# Tuning a minibinder against Enterococcus prebacteriocin

The target is prebacteriocin from Enterococcus: MSKEKVTLMMDQLSIAYADEQVAAISELQDMLLNAAQELEKTDDTGLVAANLTGKIAIYSLGHHNQVPIAVSTLYYQIKRDAEKYKGIAITAMMVPVWGIL

The starting minibinder: NVSKETLLEIGFQIDMIEIMIAKNKGGGYSEENYKLVDKFLESYSEEELIKETESLIKDLLNNYDVSDDIKEILEKLLKVVESA

In silico complex, binder last:
Amino acid sequence: MSKEKVTLMMDQLSIAYADEQVAAISELQDMLLNAAQELEKTDDTGLVAANLTGKIAIYSLGHHNQVPIAVSTLYYQIKRDAEKYKGIAITAMMVPVWGIL
Amino acid sequence: NVSKETLLEIGFQIDMIEIMIAKNKGGGYSEENYKLVDKFLESYSEEELIKETESLIKDLLNNYDVSDDIKEILEKLLKVVESA
């Protein structure tokens, strides 16, 4: 169960990390590499997702809400796990909206 | 119609506010997240972030024809922002 989630999230991180726009931005490369390292260390997809979505949000707000599509795609992919980890997370209500749009 | 970019922006702003609230209320995020928030707020005030988020949500509620599901979500998000 948890190994399947860990494998899925590692694949999602790898895809975003391989993106050319991400490769050009050292802050995003470091962010994704650190998340992968924490995932390998902890096997805790919820915790990693919660912290990574937070870092993506802070980065985006500091850069005029502009992120590579690969990063916003990753954000959508892991946001439900992040919100489930936190229990009562307000932005989890937005995931169906982001997924439909 | 409300764009994906606008809804994503609201999501980012709410995530930031949520981390700000958690920082003041004793945790739930990593120390790295709190340090990043502190760095952001060196050049962008809490009040500006809260007001801009509130204004964006109100604009969507008042000036756009959003589905009932989106409206309910936006109203709940507005309560969060107003409580910050």

Every structure and binding effect described here is a computational prediction, not a measurement.

## Mutant 1: N33E

Each mutant is built on the best design so far, called the template. N33E replaces the binder's Asn33, on helix 2, which hydrogen-bonds to the side chain and backbone of target Asn51.

Given N33E, the mutant is expected to fall far short of the template in binding. No reliable bound structure emerges, though a charged glutamate may be poorly accommodated against Asn51. Asn33 stays.

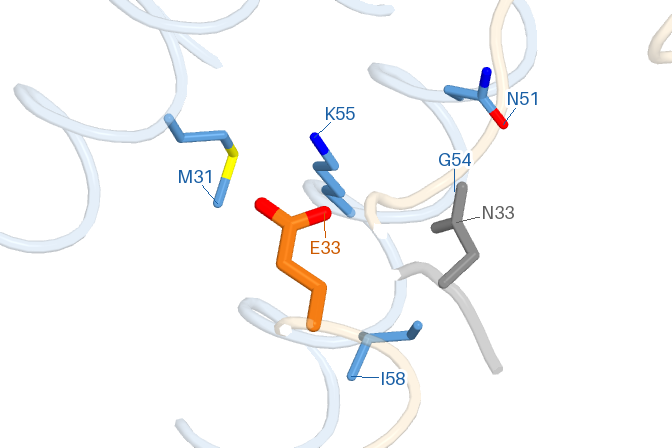
N33E overlaid on the template's pose, with the old side chain gray, the new one orange, and target residues including Asn51 and Lys55 blue. Dashes in these pictures mark polar contacts in a single prediction; the discussion ignores those that don't recur across predictions.

## Mutant 2: E32Y

The binder's neighboring Glu32 lies against target Lys55 and forms a salt bridge with it.

Predicted binding after E32Y is sharply reduced. The mutant cannot be placed with confidence, but tyrosine lacks the charge that pairs with Lys55, a likely cause. The change is dropped.

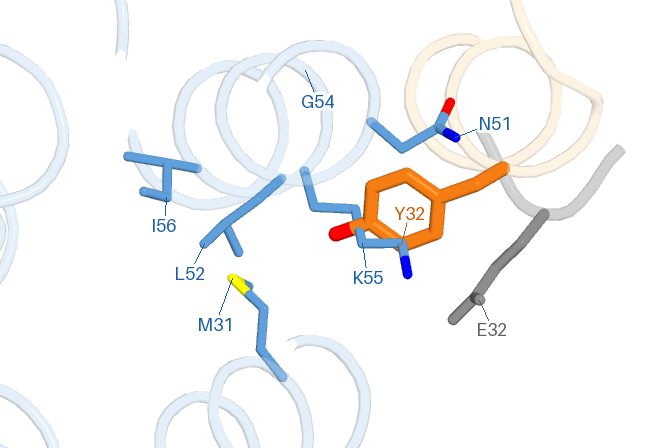
E32Y overlaid on the template's pose, near target Asn51 and Lys55.

## Mutant 3: E18L

Glu18, on binder helix 1, forms a salt bridge with target Lys86 but also sits near the like charge of target Glu83.

E18L amounts to a large predicted setback, with an uncertain binding mode. The attraction to Lys86 probably outweighs any repulsion from Glu83, and the template keeps its glutamate.

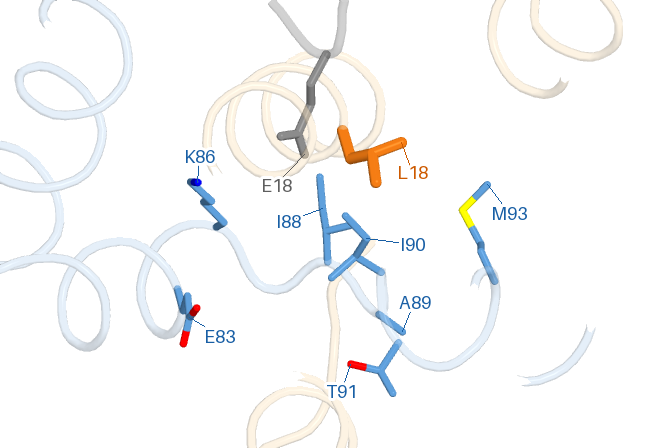
E18L with target Glu83, Lys86 and Ile88.

## Mutant 4: G11W and I19Y

These changes put aromatic rings on binder helix 1. Gly11 only grazes target Tyr75, Thr91 and Trp98, while Ile19 rests on target Gly54.

Judged against the template, their computed effect on binding is a steep reduction, and both are discarded. Either ring could crowd the interface, but with no dependable structure and no single mutants, neither can be singled out.

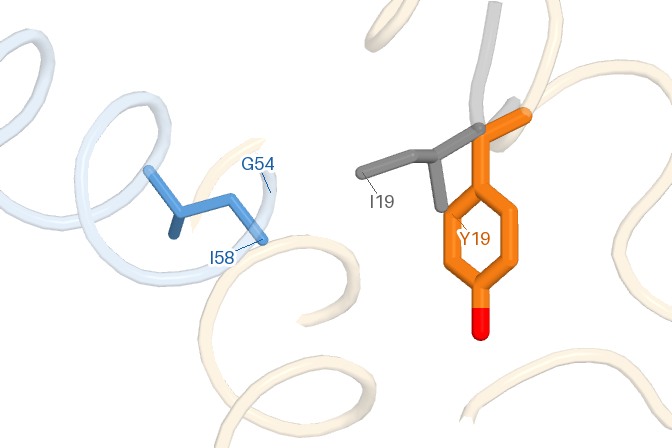
I19Y overlaid on the template's pose, beside target Gly54 and Ile58.

## Mutant 5: G11I and D15L

Here the binder's lightly engaged Gly11 becomes isoleucine and Asp15, a turn along, becomes leucine. Asp15 touches target Ala57, hydrogen-bonds to Tyr75 and forms a salt bridge with Lys79, although the target's acidic Glu83 is close.

The modelled effect on binding is strongly negative, and no clear complex results. Lost polar bonds, added bulk at position 11, or both could be responsible. Neither change is kept.

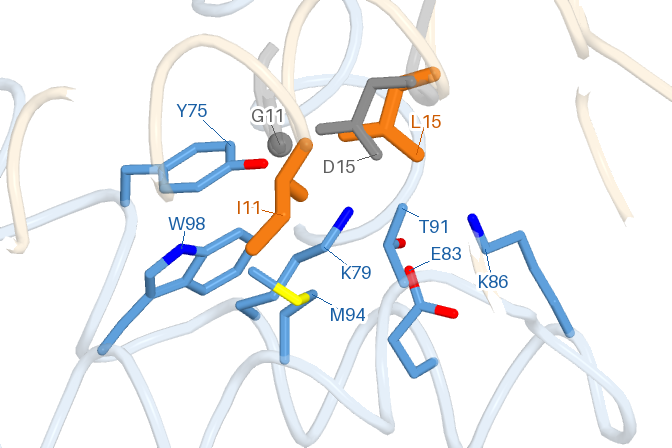
G11I and D15L overlaid on the template's pose, near target Tyr75, Lys79 and Trp98.

## Mutant 6: L7M

Leu7, early in binder helix 1, sits against a hydrophobic patch of target Met94, Val97 and Leu101.

With L7M, the mutant is expected to bind much less well than the template. Its placement is unresolved, so contacts offer no explanation; flexible methionine may fill the space less snugly than branched leucine. Leu7 remains.

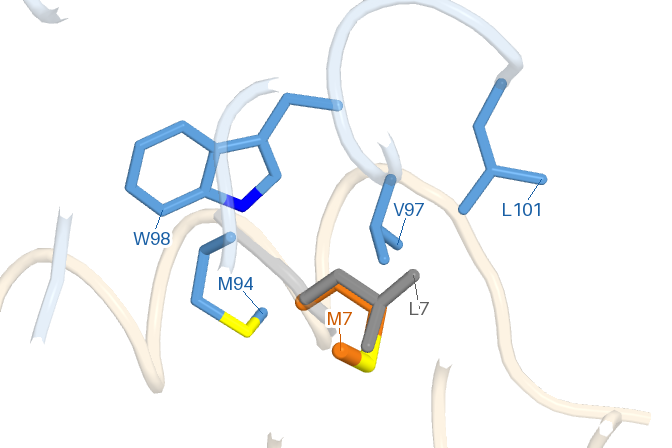
L7M overlaid on the template's pose, near target Met94, Val97 and Leu101.

## Mutant 7: M16V

Met16, on binder helix 1, contacts target Ile58 and Leu61.

Binding after M16V is predicted to improve. Valine reaches the same residues, so the contacts alone do not explain the gain. A short, stiff side chain may give up less freedom on binding. This mutant becomes the template.

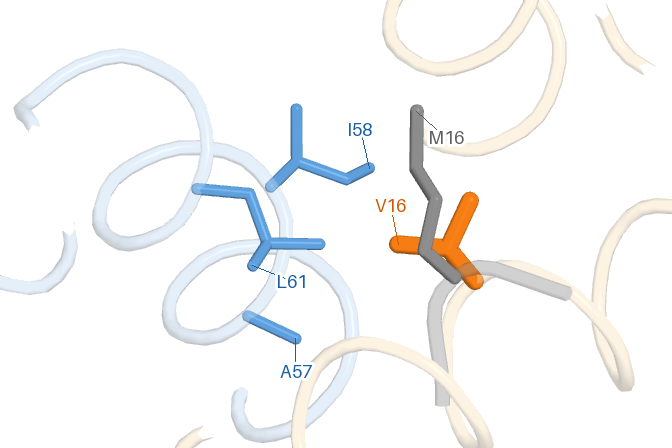
M16V with target Ala57, Ile58 and Leu61.

## Mutant 8: L8R and D15E

On binder helix 1, Leu8 leans on target Tyr75 and Tyr76. Asp15 touches target Ala57 and makes its polar bonds to Tyr75 and Lys79.

Together, L8R and D15E are a major predicted setback, leaving no trustworthy bound structure. Arginine brings charge to a hydrophobic contact, and glutamate may be too long for aspartate's bonding geometry. Either could matter, and both are set aside.

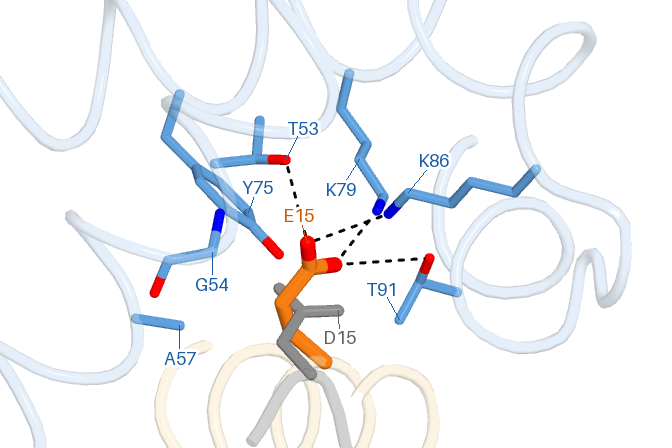
D15E with target Ala57, Tyr75, Lys79 and Lys86.

## Mutant 9: L77E

Leu77, on binder helix 4, lies against target Ile90 and Thr91. L77E puts a charge in its place.

Relative to the template, the computed effect on binding is a large improvement. Glu77 makes no lasting target contact. Elsewhere, binder Asn33 gains contact with target Lys55, while binder Leu7 and Val16 lose target Leu101 and Ile58, respectively. These shifts do not readily explain the result, though the binder may settle more favorably overall. L77E joins the template.

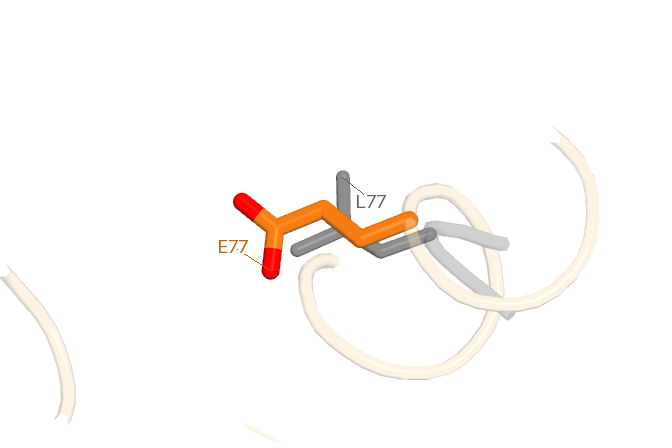
L77E, with the previous binder overlaid on the new pose.

## Mutant 10: N33V

The binder's Asn33 now touches target Asn51 and Lys55 and hydrogen-bonds to the Asn51 backbone.

The predicted effect of N33V on binding is positive. Valine loses the hydrogen bond but keeps both neighbors. Binder Val16 gains contact with target Ile58 and Leu61, and binder Ile19 with target Gly54. Read alongside N33E, this suggests that a compact, uncharged side chain matters more here than hydrogen bonding. N33V is carried forward.

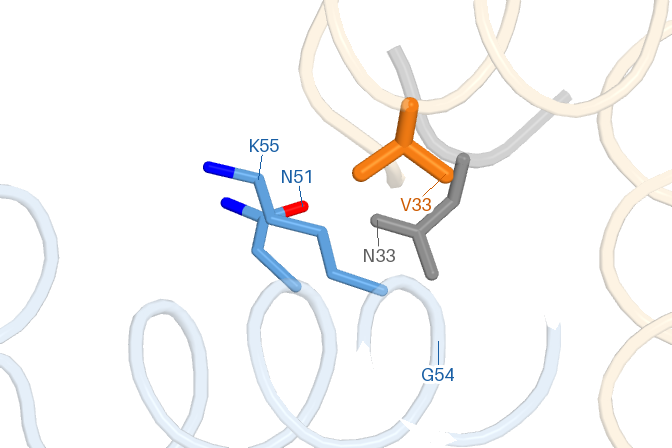
N33V with target Asn51, Gly54 and Lys55.

## Mutant 11: I70L

Ile70, on binder helix 4, has no persistent target contact in this template.

Given I70L, the mutant is expected to fall short of the template in binding. Leucine merely brushes target Val97, which does not account for the loss. Its different branching might alter the binder's own packing. Ile70 stays.

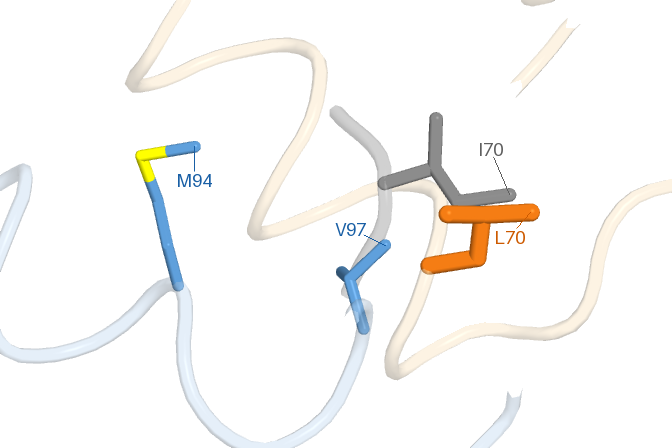
I70L with target Met94 and Val97.

## Mutant 12: L8W

L8W enlarges the binder's Leu8, which rests against target Tyr75 and Tyr76.

Modelled binding after this change is greatly reduced. Tryptophan contacts target Trp98 instead of the tyrosines. Binder Leu7 picks up target Val97, but binder Val16 loses target Ile58 and Leu61, and binder Ile73 loses target Met94. The ring seems too large for the site, disturbing packing well beyond it, and is rejected.

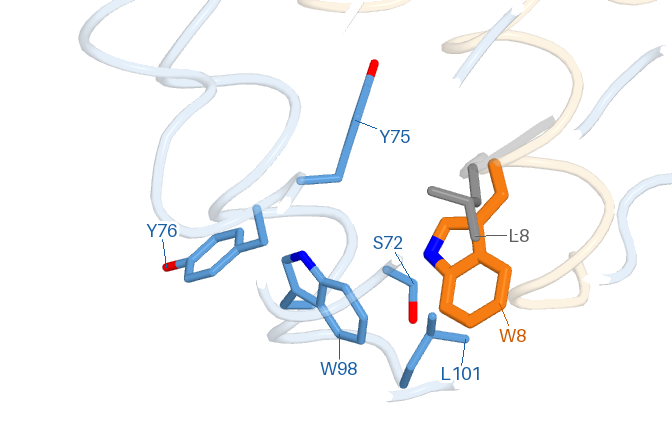
L8W with target Tyr75, Tyr76 and Trp98.

## Mutant 13: F40I

Phe40, on binder helix 2, contacts target Leu61.

F40I comes out as a predicted setback. Isoleucine touches target Ile58 and Leu61, and the binder shifts. Its Tyr44 now meets Leu61 and hydrogen-bonds to that residue's backbone, and its Phe12 reaches target Ile56. However, binder Phe12 and Gln13 leave Leu61, and binder Lys4 leaves target Leu101. The Phe40 ring probably supports a better overall fit, and it is retained.

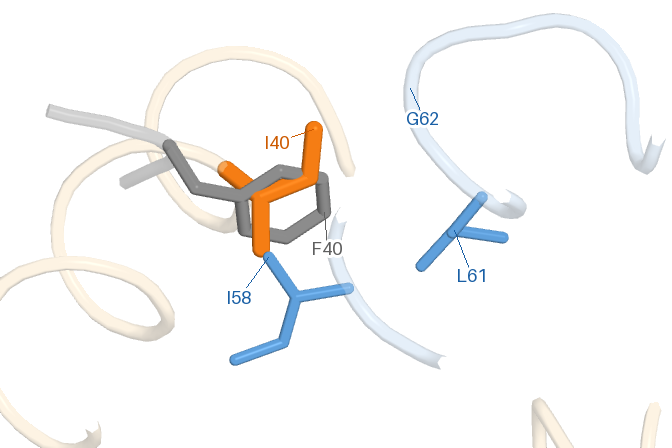
F40I with target Ile58, Leu61 and Gly62.

## Mutant 14: L8M and E9V

On binder helix 1, Leu8 touches target Tyr75 and Tyr76, while Glu9 lies against target Asn65 and hydrogen-bonds to it.

Against the template, the predicted effect of L8M and E9V on binding is an improvement. Met8 keeps Tyr76, Val9 touches Asn65 without the hydrogen bond, and binder Asp15 loses its packing against Tyr75. Methionine may adapt where tryptophan cannot, or valine may be cheaper to bury than glutamate. Their contributions cannot be separated, and both enter the template.

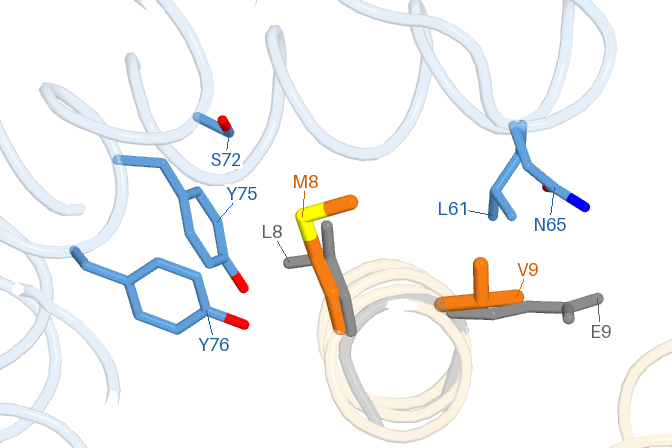
L8M and E9V with target Asn65, Tyr75 and Tyr76.

## Mutant 15: V9F and I70W

These changes enlarge the binder's Val9, which touches target Asn65, and Ile70, which has no regular target partner.

Their computed effect on binding is strongly negative. Phe9 contacts target Leu61 and Asn65, Trp70 skims target Val97, Ile100 and Leu101, and binder Val16 gains target Ala57. Added contacts do not explain a loss, but either ring might strain the fit. The template is unchanged.

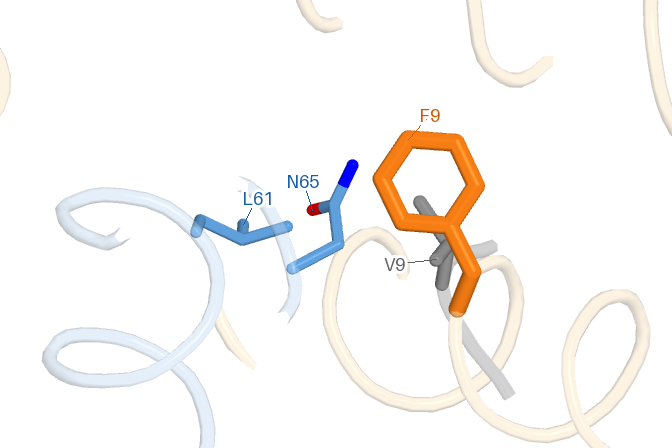
V9F with target Leu61 and Asn65.

## Mutant 16: F12A

Phe12, midway along binder helix 1, nestles among target Ala57, Ser60, Leu61 and Tyr75.

With F12A, binding is expected to fall far below the template's. Alanine keeps only Ala57 and Leu61, and binder Ile19 loses target Gly54. Binder Lys4 gains a backbone hydrogen bond to target Tyr76, and binder Leu7 and Met8 reach target Leu101 and Val67, respectively. These apparently cannot make up for the missing ring, so Phe12 stays.

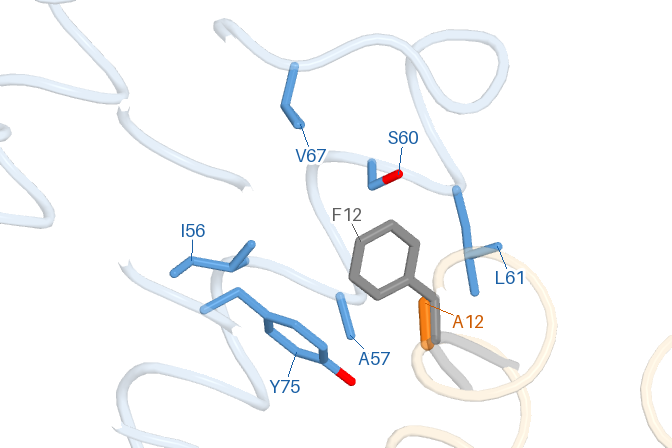
F12A with target Ala57, Ser60, Leu61 and Tyr75.

## Mutant 17: K76I

Lys76, on binder helix 4, rests against target Ile90.

Predicted binding after K76I is essentially unchanged. Isoleucine makes the same contact, which suggests that lysine contributes here through its carbon chain more than its charge. The template keeps Lys76.

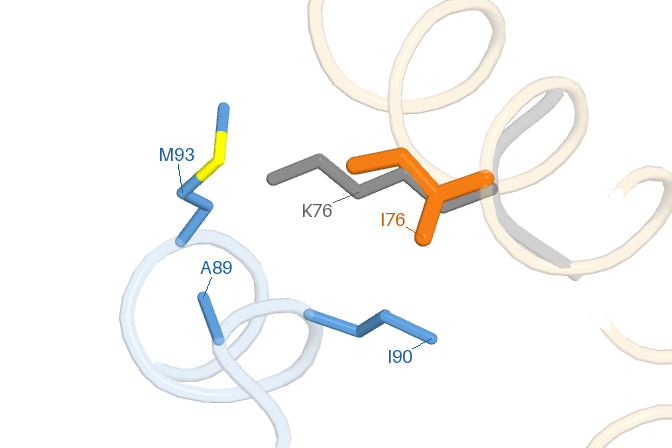
K76I with target Ala89, Ile90 and Met93.

## Mutant 18: I70G

I70G removes the side chain of the binder's Ile70, which does not consistently reach the target.

This is a severe predicted setback. Glycine makes no stable target contact either, and the binder moves on the target. Because glycine favors helices poorly and offers little packing, it may loosen helix 4. The change is discarded.

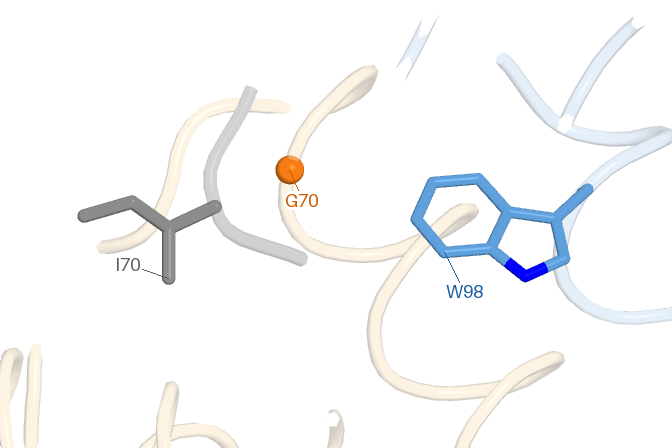
I70G with target Trp98.

## Mutant 19: I70E

I70E replaces the same unengaged binder isoleucine with an acidic side chain.

Judged against the template, the modelled effect on binding is about neutral. Glu70 likewise finds no lasting target partner. The position apparently need not be hydrophobic, although the contacts do not reveal why glutamate is tolerated and leucine is not. Ile70 is retained.

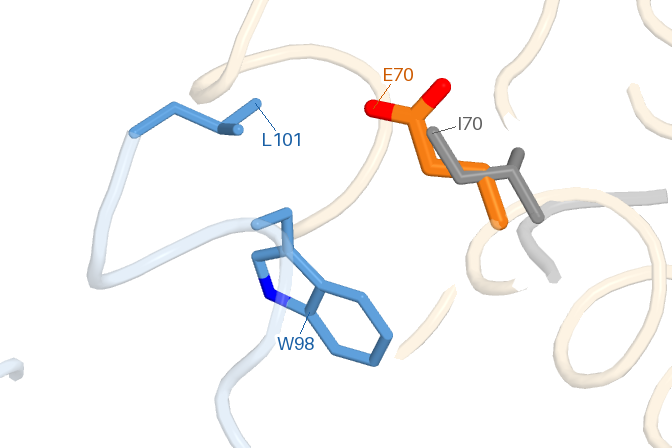
I70E with target Trp98 and Leu101.

## The resulting design

The best design is mutant 14, which carries L8M, E9V, M16V, N33V and L77E and is predicted to bind far better than the starting minibinder.

Its sequence: NVSKETLMVIGFQIDVIEIMIAKNKGGGYSEEVYKLVDKFLESYSEEELIKETESLIKDLLNNYDVSDDIKEILEKELKVVESA

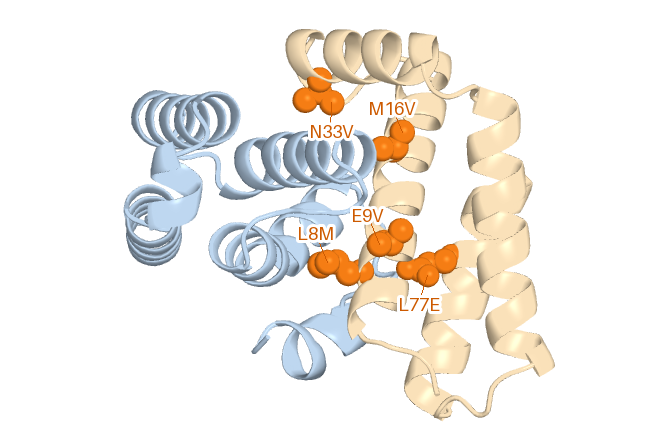
The final complex, with the target pale blue, the binder pale orange, and side chains that differ from the start as orange spheres.

## What this target wants from a binder

The predictions favor hydrophobic packing along the target helix that runs through Gly54, Ala57, Ile58 and Leu61. In the confidently modelled final complex, the binder covers it with the rings of Phe12 and Phe40 and the aliphatic Val16, Ile19, Leu36 and Val37. Both rings outperform their smaller replacements, whereas compact valine is preferred at binder positions 16 and 33. Moderately sized nonpolar side chains at binder positions 8 and 9, facing target Tyr76 and Asn65, are favored as a pair.

Around this core, the predictions favor acidic side chains opposite the target's lysines: binder Glu32 with Lys55, Glu18 with Lys86, and Asp15 with Lys79 and Lys86. Asp15 also hydrogen-bonds to target Tyr75, though its importance is less certain because it is altered only in double mutants. On helix 4, binder Glu72, Ile73 and Lys76 cover the patch of target Ile90, Met93 and Met94, while binder position 77 does much better as glutamate than as leucine, despite giving up its contacts.

The predictions argue against removing the charge at binder positions 18 and 32, and against methionine at 7, tryptophan at 8, glutamate at 33, and glycine or leucine at 70. Extra bulk at 9, 11, 19 and 70 is suspect too, but only on the evidence of paired changes. Overall, they favor side chains that preserve the fit of the whole interface over those that simply touch more of the target.